The target is an isocitrate dehydrogenase from Flavobacterium, possibly just one domain of it. Its site consists of an exposed β-strand and the largely hydrophobic faces of two neighboring helices.

Target sequence: MQNEKTPQKFVLIDGTFTPEEAKEVITNLLEFKVQFHNRENFSSEIRQGKGNEKSVQRRDQLLKTKDNFTDFIAGIPSGQPLHIQSVIHIELDVCSAI

The starting design is a 65-residue minibinder: QDAEARLEIEVYTRKKKDGRYELAFAFRLKYGDKEDEEYFAFNFKDKEEMERVLREVLAIIARYQ

Here is the predicted structure of the unmutated complex.
């Protein structure tokens, strides 16, 4: 083992899906991020007493990104298979999760 | 086989210079000659909070294993 700080790589998804399934994966992850981001904005506003302009901008950008991906996938024929690969990289010193 | 459509999702954790913990995502969508790539991240002061959120993300991904 030569890499003390190198992230470990785990394959989480590796398979063939439809464009609709790919849209579902992307949507679920982006919507989770939006909901978390909304919770973060609420907490920041209470502590600081003023708007969190960067957090609002990130939320708006995330919604735009969701639209961009949706439009991209709409351009893929419904019968076109997609290969989905999802990988996670974990630094052991940073995360103690098993 | 000749024309490929791919969705690549990378999830990674790291500790930032400012001491916060980052849980980040990179999405890459490819079809023919077209490609789009986006990055998103959660930032946390607390490592345990990052780990809790990571588990929620993994649960979503696990639906598609």
């Amino acid at each position: 083992m030569q890499n003390e700080k190198t992230p470990q790589k785990f394959v989480l998804i590796d398979g063939t899906f439809t464009p609709e399934e790919a849209k579902e994966v992307i949507t679920n992850l982006l919507e989770f991020k939006v909901q978390f981001h909304n919770r973060e904005n609420f907490s920041s506003e209470i502590r600081q007493g003023k708007g969190n302009e960067k957090s609002v901008q990130r939320r708006d950008q995330l919604l735009k990104t969701k639209d961009n991906f949706t439009d991209f996938i709409a351009g893929i024929p419904s019968g076109q298979p997609l290969h989905i690969q999802s990988v996670i990289h974990i630094e052991l010193d940073v995360c103690s999760a098993i | 086989q000749d024309a490929e459509a791919r969705l690549e999702i990378e999830v990674y954790t790291r500790k930032k210079k400012d001491g916060r913990y980052e849980l980040a995502f990179a999405f890459r969508l490819k079809y023919g000659d077209k490609e789009d790539e986006e990055y998103f991240a959660f930032n946390f002061k607390d490592k345990e909070e990052m780990e809790r959120v990571l588990r929620e993300v993994l649960a979503i991904i696990a639906r598609y294993q």

All structures and outcomes here come from structure prediction, not measurement, and real binding may differ.

The binder has three strands and a helix. Strand 1 pairs through its backbone with target H83 to H89, while strands 2 and 3 and the helix cover the target's helices. Target residues are marked as such, and all others belong to the binder. Each variant is made from, and compared with, the working design, the best so far.

The first variant is V11->K + K34->V. V11, in strand 1, pairs with target V87 and H89 and rests against target I88, while K34, in strand 3, lies on target F72. The pair is expected to reduce affinity sharply, and the binder is no longer placed reliably. Either a charge near target I88 or the loss of lysine's long chain over target F72 could be responsible.

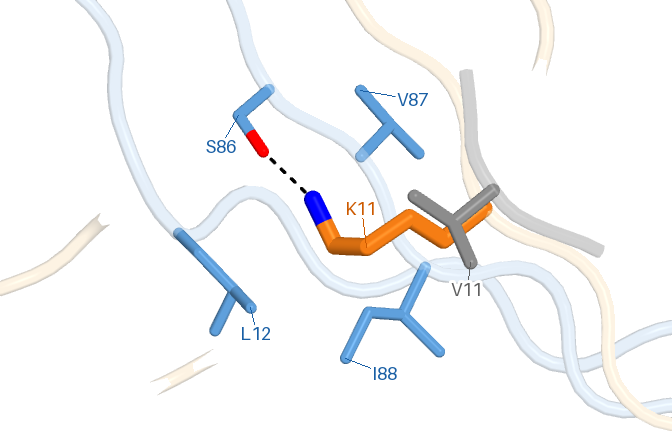
V11->K near target L12, V87 and I88, with the old side chain gray, the new one orange and target residues blue. These views use one predicted model apiece and draw its polar contacts as dashes; some don't hold up in repeat predictions, and the text doesn't count them.

In Y12->K + Y31->I, strand 1 gives up a ring that touches target H89, and strand 2 one that nestles among target F72, I76, P77 and Q80. The variant ranks far lower, with no dependable binding mode. Isoleucine may be too short to fill that corner, though the effect of K12 cannot be separated.

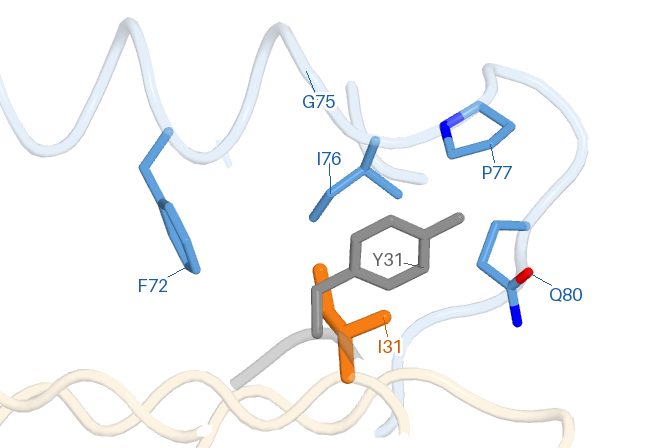
Y31->I beside target F72, I76, P77 and Q80.

R14->N + Y31->A changes the same tyrosine along with a strand 1 arginine that only grazes target E91 and V94. This is predicted to be strongly deleterious, and the complex is again uncertain. Since R14 makes so little contact, suspicion falls on the missing ring, without proof.

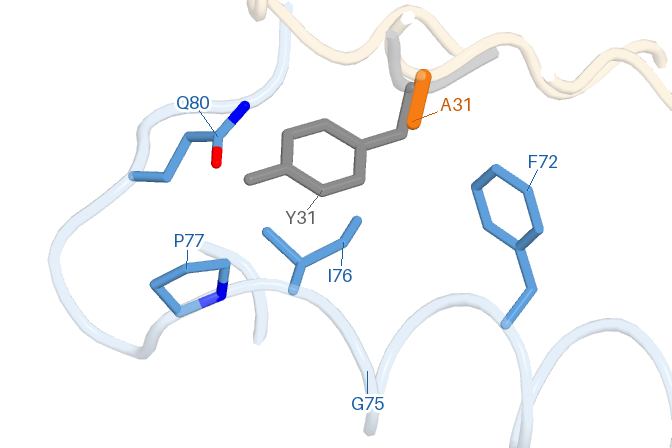
Y31->A beside target F72, I76, P77 and Q80.

I61->L alters a helix residue that sits against target L12, I13 and L29. It is expected to enhance affinity and enters the working design. Leucine keeps the same partners and F25 now reaches target L29, although L54 leaves target I88 and Q65 loses a hydrogen bond to the backbone of target L12. Leucine suits helices better than β-branched isoleucine and may settle more easily into this hydrophobic patch.

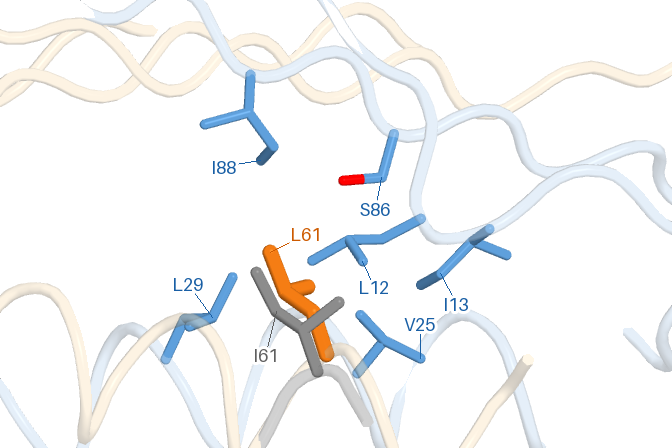
I61->L among target L12, I13, V25 and L29.

K30->S shortens a strand 2 residue that merely brushes target F72. The change is predicted to be neutral and is not kept. Serine is just as peripheral, so this side chain probably matters little, even though F25 slips off target L29.

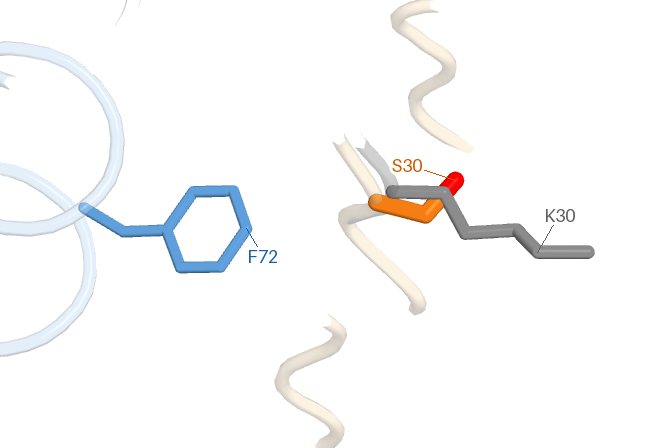
K30->S near target F72.

Next is I9->L + F27->L. I9 pairs with target Q85 and V87 and touches target L29 and S86, while F27, in strand 2, spans target I26, L29 and F69. The variant ranks lower. L9 preserves its contacts, but L27 retains only target F69, and V57 replaces I60 against target L29. The likelier cost is the ring, which bridges the two target helices.

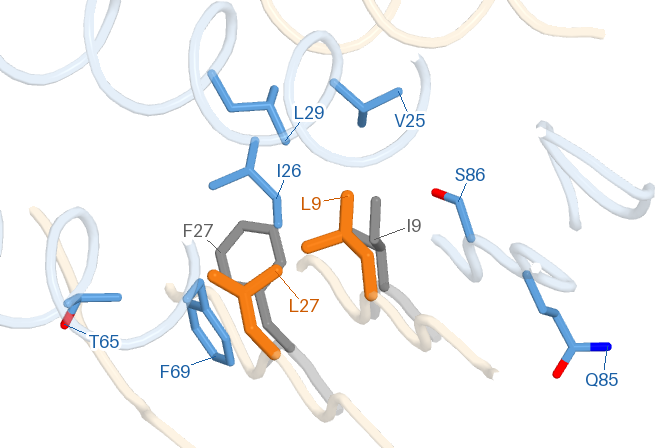
I9->L + F27->L with target I26, L29, F69 and S86.

L7->I + L61->A changes a strand 1 leucine lying against target A22, I26 and I84, and the helix leucine on target L12, I13 and L29. Together they are expected to hurt. I7 keeps its backbone pairing but trades target A22 for target L82. A61 falls short of target L29, which F25 and F27 also leave. Thinner packing there is a plausible cause, though either substitution may contribute.

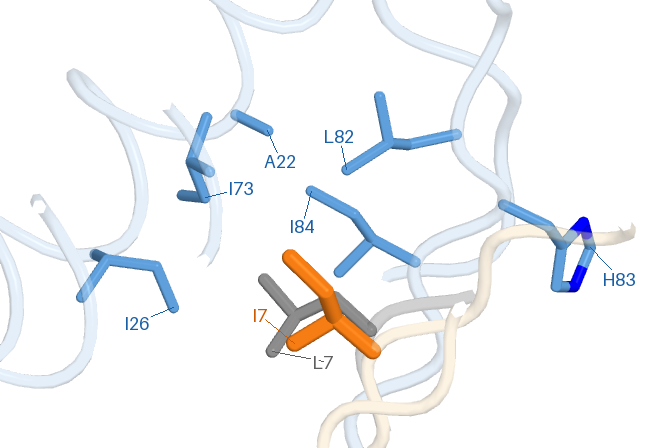
L7->I among target A22, I26, L82 and I84.

The binder's own L29, in strand 2, contacts target F69, F72 and I73. L29->F is predicted to be deleterious. The ring keeps those partners, but A5 loses target Q80, L7 loses target A22 and F25 loses target L29. Despite small gains elsewhere, the extra bulk seems to lever neighboring residues away.

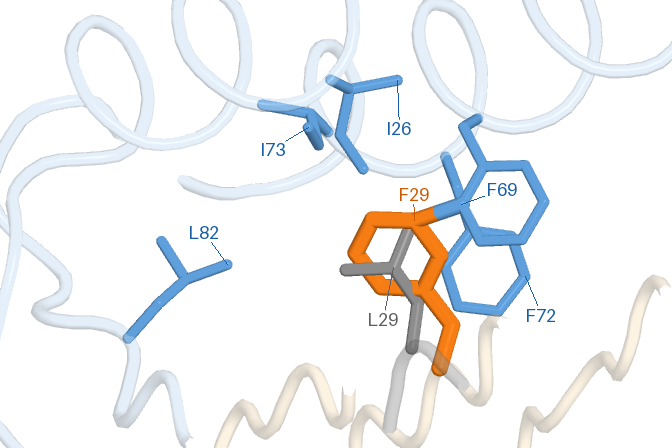
L29->F against target F69, F72 and I73.

A5->I + E38->R replaces a small strand 1 residue beside target Q80 and L82, and a strand 3 acid lying across target T65 and F69. This combination ranks lower. R38 keeps the same neighbors. I5 reaches target I76, but Y31 loses that contact, and L7 and L29 each lose one too. Crowding by isoleucine could explain this, as could the charge reversal.

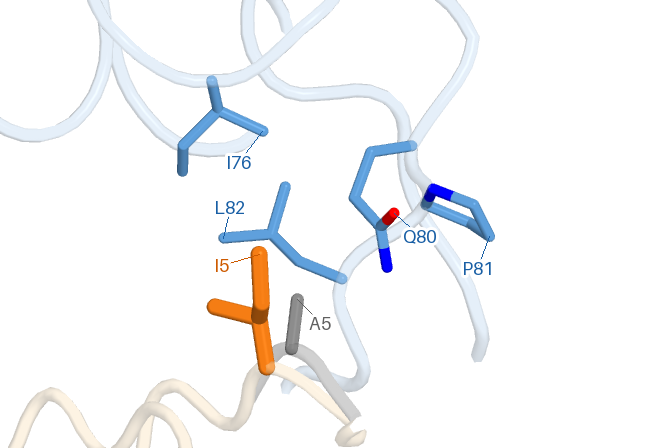
A5->I beside target I76, Q80 and L82.

E38->D + F40->L shortens the same acid and shrinks a strand 3 residue set among target L30, K33 and L62. The pair is expected to help, and both substitutions join the working design. D38 keeps its neighbors and adds a hydrogen bond to target T65, L40 holds the ring's contacts, and V53 meets target F36. Shorter side chains may let the strand sit closer, but the credit cannot be divided.

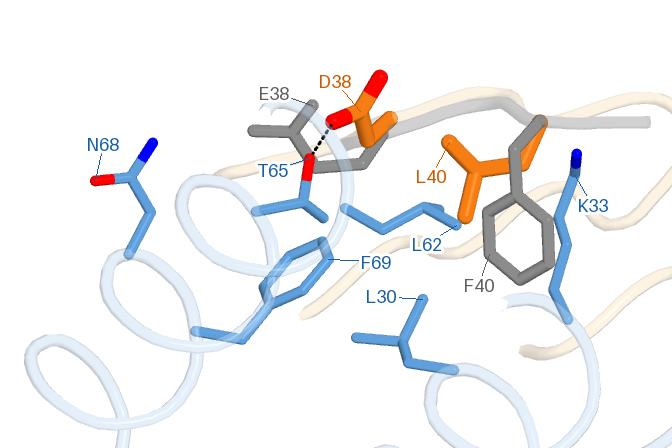
E38->D + F40->L with target L30, K33, L62, T65 and F69.

K15->R swaps basic residues at the end of strand 1, where lysine skims target V94. Predicted affinity is essentially unchanged, and K15 stays. Arginine also approaches target E91, apparently too loosely to matter.

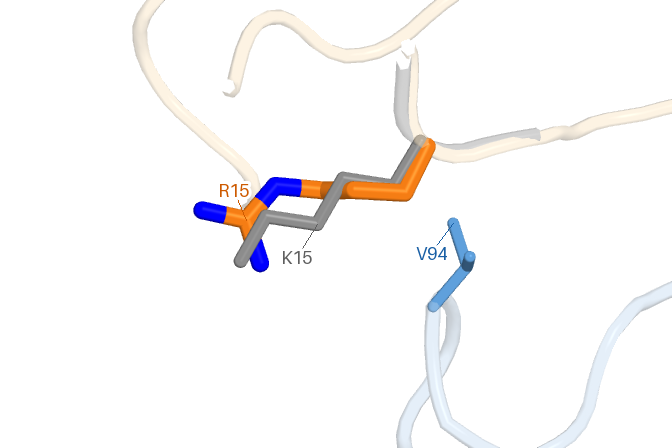
K15->R near target V94.

V11->E puts an acid in place of the valine that pairs with target V87 and H89 and touches target I88. It ranks about level and is not adopted. Glutamate retains these contacts, perhaps laying its methylenes on target I88, which L54 also meets. The position thus tolerates a negative charge, so the earlier loss may reflect lysine specifically or K34->V.

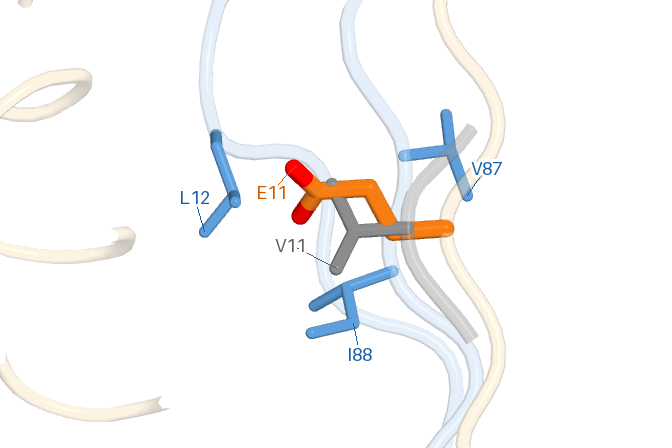
V11->E near target L12, V87 and I88.

I9->E + Y31->F charges the residue against target L29 and S86 and removes the hydroxyl from the ring beside target F72, I76, P77 and Q80. A large drop in affinity is expected. The binder shifts: E9 pairs with target V87 and H89, two residues further along, and F31 moves to target N68, F69 and F72. A, L and F at positions 5, 7 and 27 each lose a contact. Avoiding a buried carboxylate probably drives the slip, although a role for the hydroxyl is not excluded.

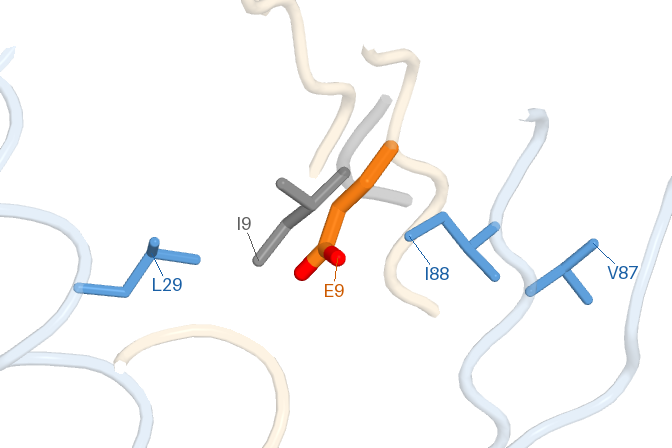
I9->E near target L29, V87 and I88, with the old binder laid onto the new pose.

In F44->M + V57->L, the old residues lie on target F36 from strand 3 and on target F32 from the helix, respectively. The change is predicted to be deleterious. M44 still touches target F36, but L57 moves to target L29, which F25 leaves, and F27 loses target I26. The larger leucine may disturb an already filled patch, though methionine could share the blame.

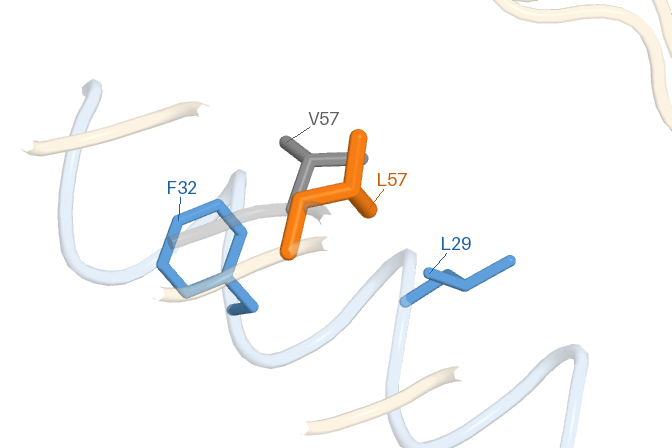
V57->L near target L29 and F32.

R14->W + F44->Y replaces the arginine loosely adjoining target E91 and V94 and the ring on target F36. The result is predicted to be neutral, leaving the working design as it is. W14 lies against target E91, while Y44 exchanges target F36 for a hydrogen bond to target K33. L40 and F42 rearrange their contacts, and gains and losses may simply cancel.

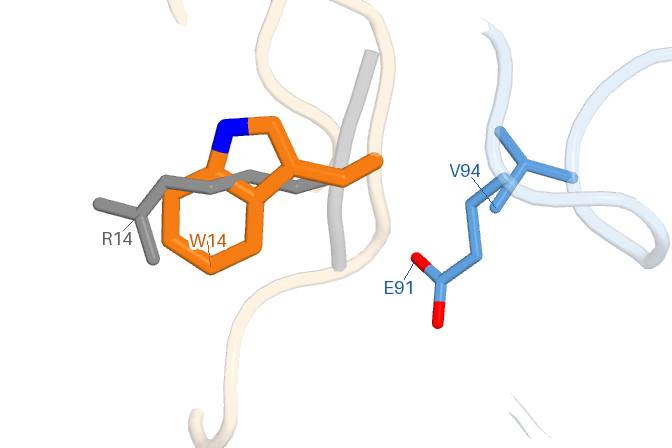
R14->W near target E91 and V94.

E8->N + T13->V makes two changes in strand 1, where E8 has slight contact with target Q85 and T13 pairs with target H89 through its backbone. The variant ranks higher and becomes the working design. N8 remains marginal, but V13 packs against target I88 and L92 and extends the pairing to target E91. R14 forms a salt bridge with target E91 and I9 gains target V25 and a hydrogen bond to target S86, while K47, L58 and L61 each lose a contact. Replacing a hydroxyl with a methyl plausibly anchors the strand's end, though it is not tested alone.

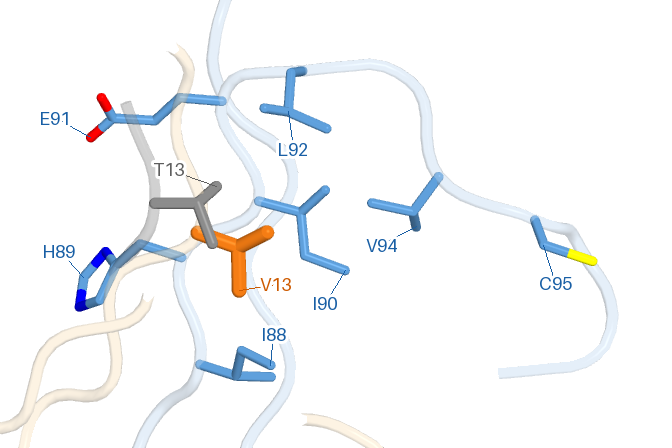
T13->V with target I88, H89, E91 and L92.

K47->L replaces a helix lysine that hydrogen-bonds to the backbone of target D93. No real change in affinity is expected, and K47 is retained. Leucine loses the bond and only just reaches target L92, suggesting that this outlying interaction is worth little.

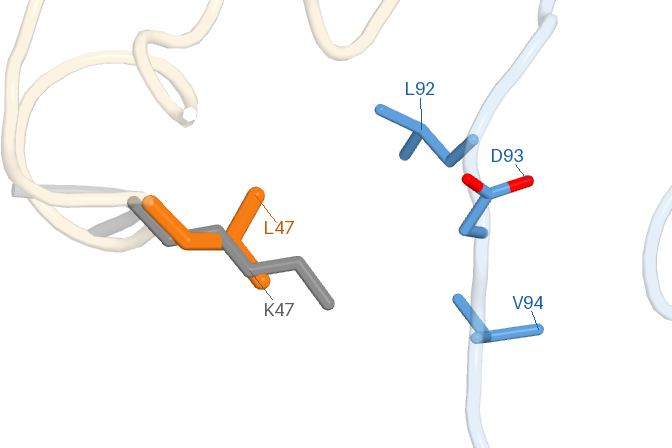
K47->L near target L92, D93 and V94.

The best design carries E8->N + T13->V + E38->D + F40->L + I61->L. It ranks far higher than the start, and its interface is confidently predicted.

Final sequence: QDAEARLNIEVYVRKKKDGRYELAFAFRLKYGDKEDEDYLAFNFKDKEEMERVLREVLAILARYQ

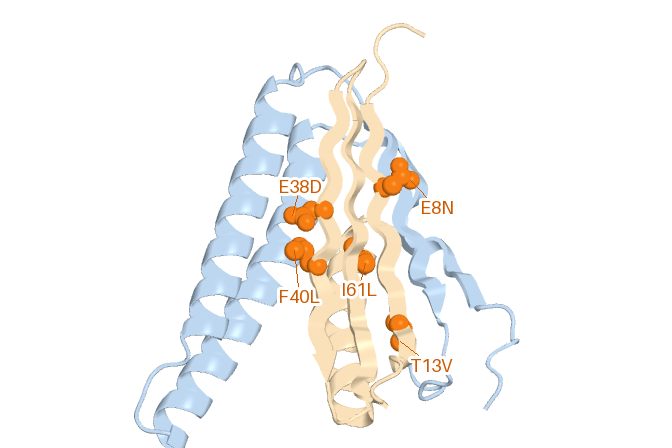
The final complex, with the target pale blue, the binder pale orange and the side chains that differ from the start as orange spheres.

For this target, the predictions favor a binder strand paired in register from target H83 to E91, with hydrophobic residues at 7, 9 and 13 and a small one at 5. Over the target's helices they favor F27 bridging target I26 and F69, L29 against target F69 to I73, and Y31 beside target F72 to Q80. They also favor a short acid at 38 near target T65, leucine at 40 and 61, and a compact V57 on target F32. Most of these preferences rest on paired substitutions, and only the leucines at 29 and 61 are supported by single ones.

Positions 15, 30 and 47 appear permissive, and 11 accepts glutamate. The changes to avoid are added bulk at 29 and, less certainly, bulk at 5 or 57, charge at 9, and trimming at 27 or 61. Replacing Y31 also looks risky, since every variant that does so is predicted to bind far more weakly.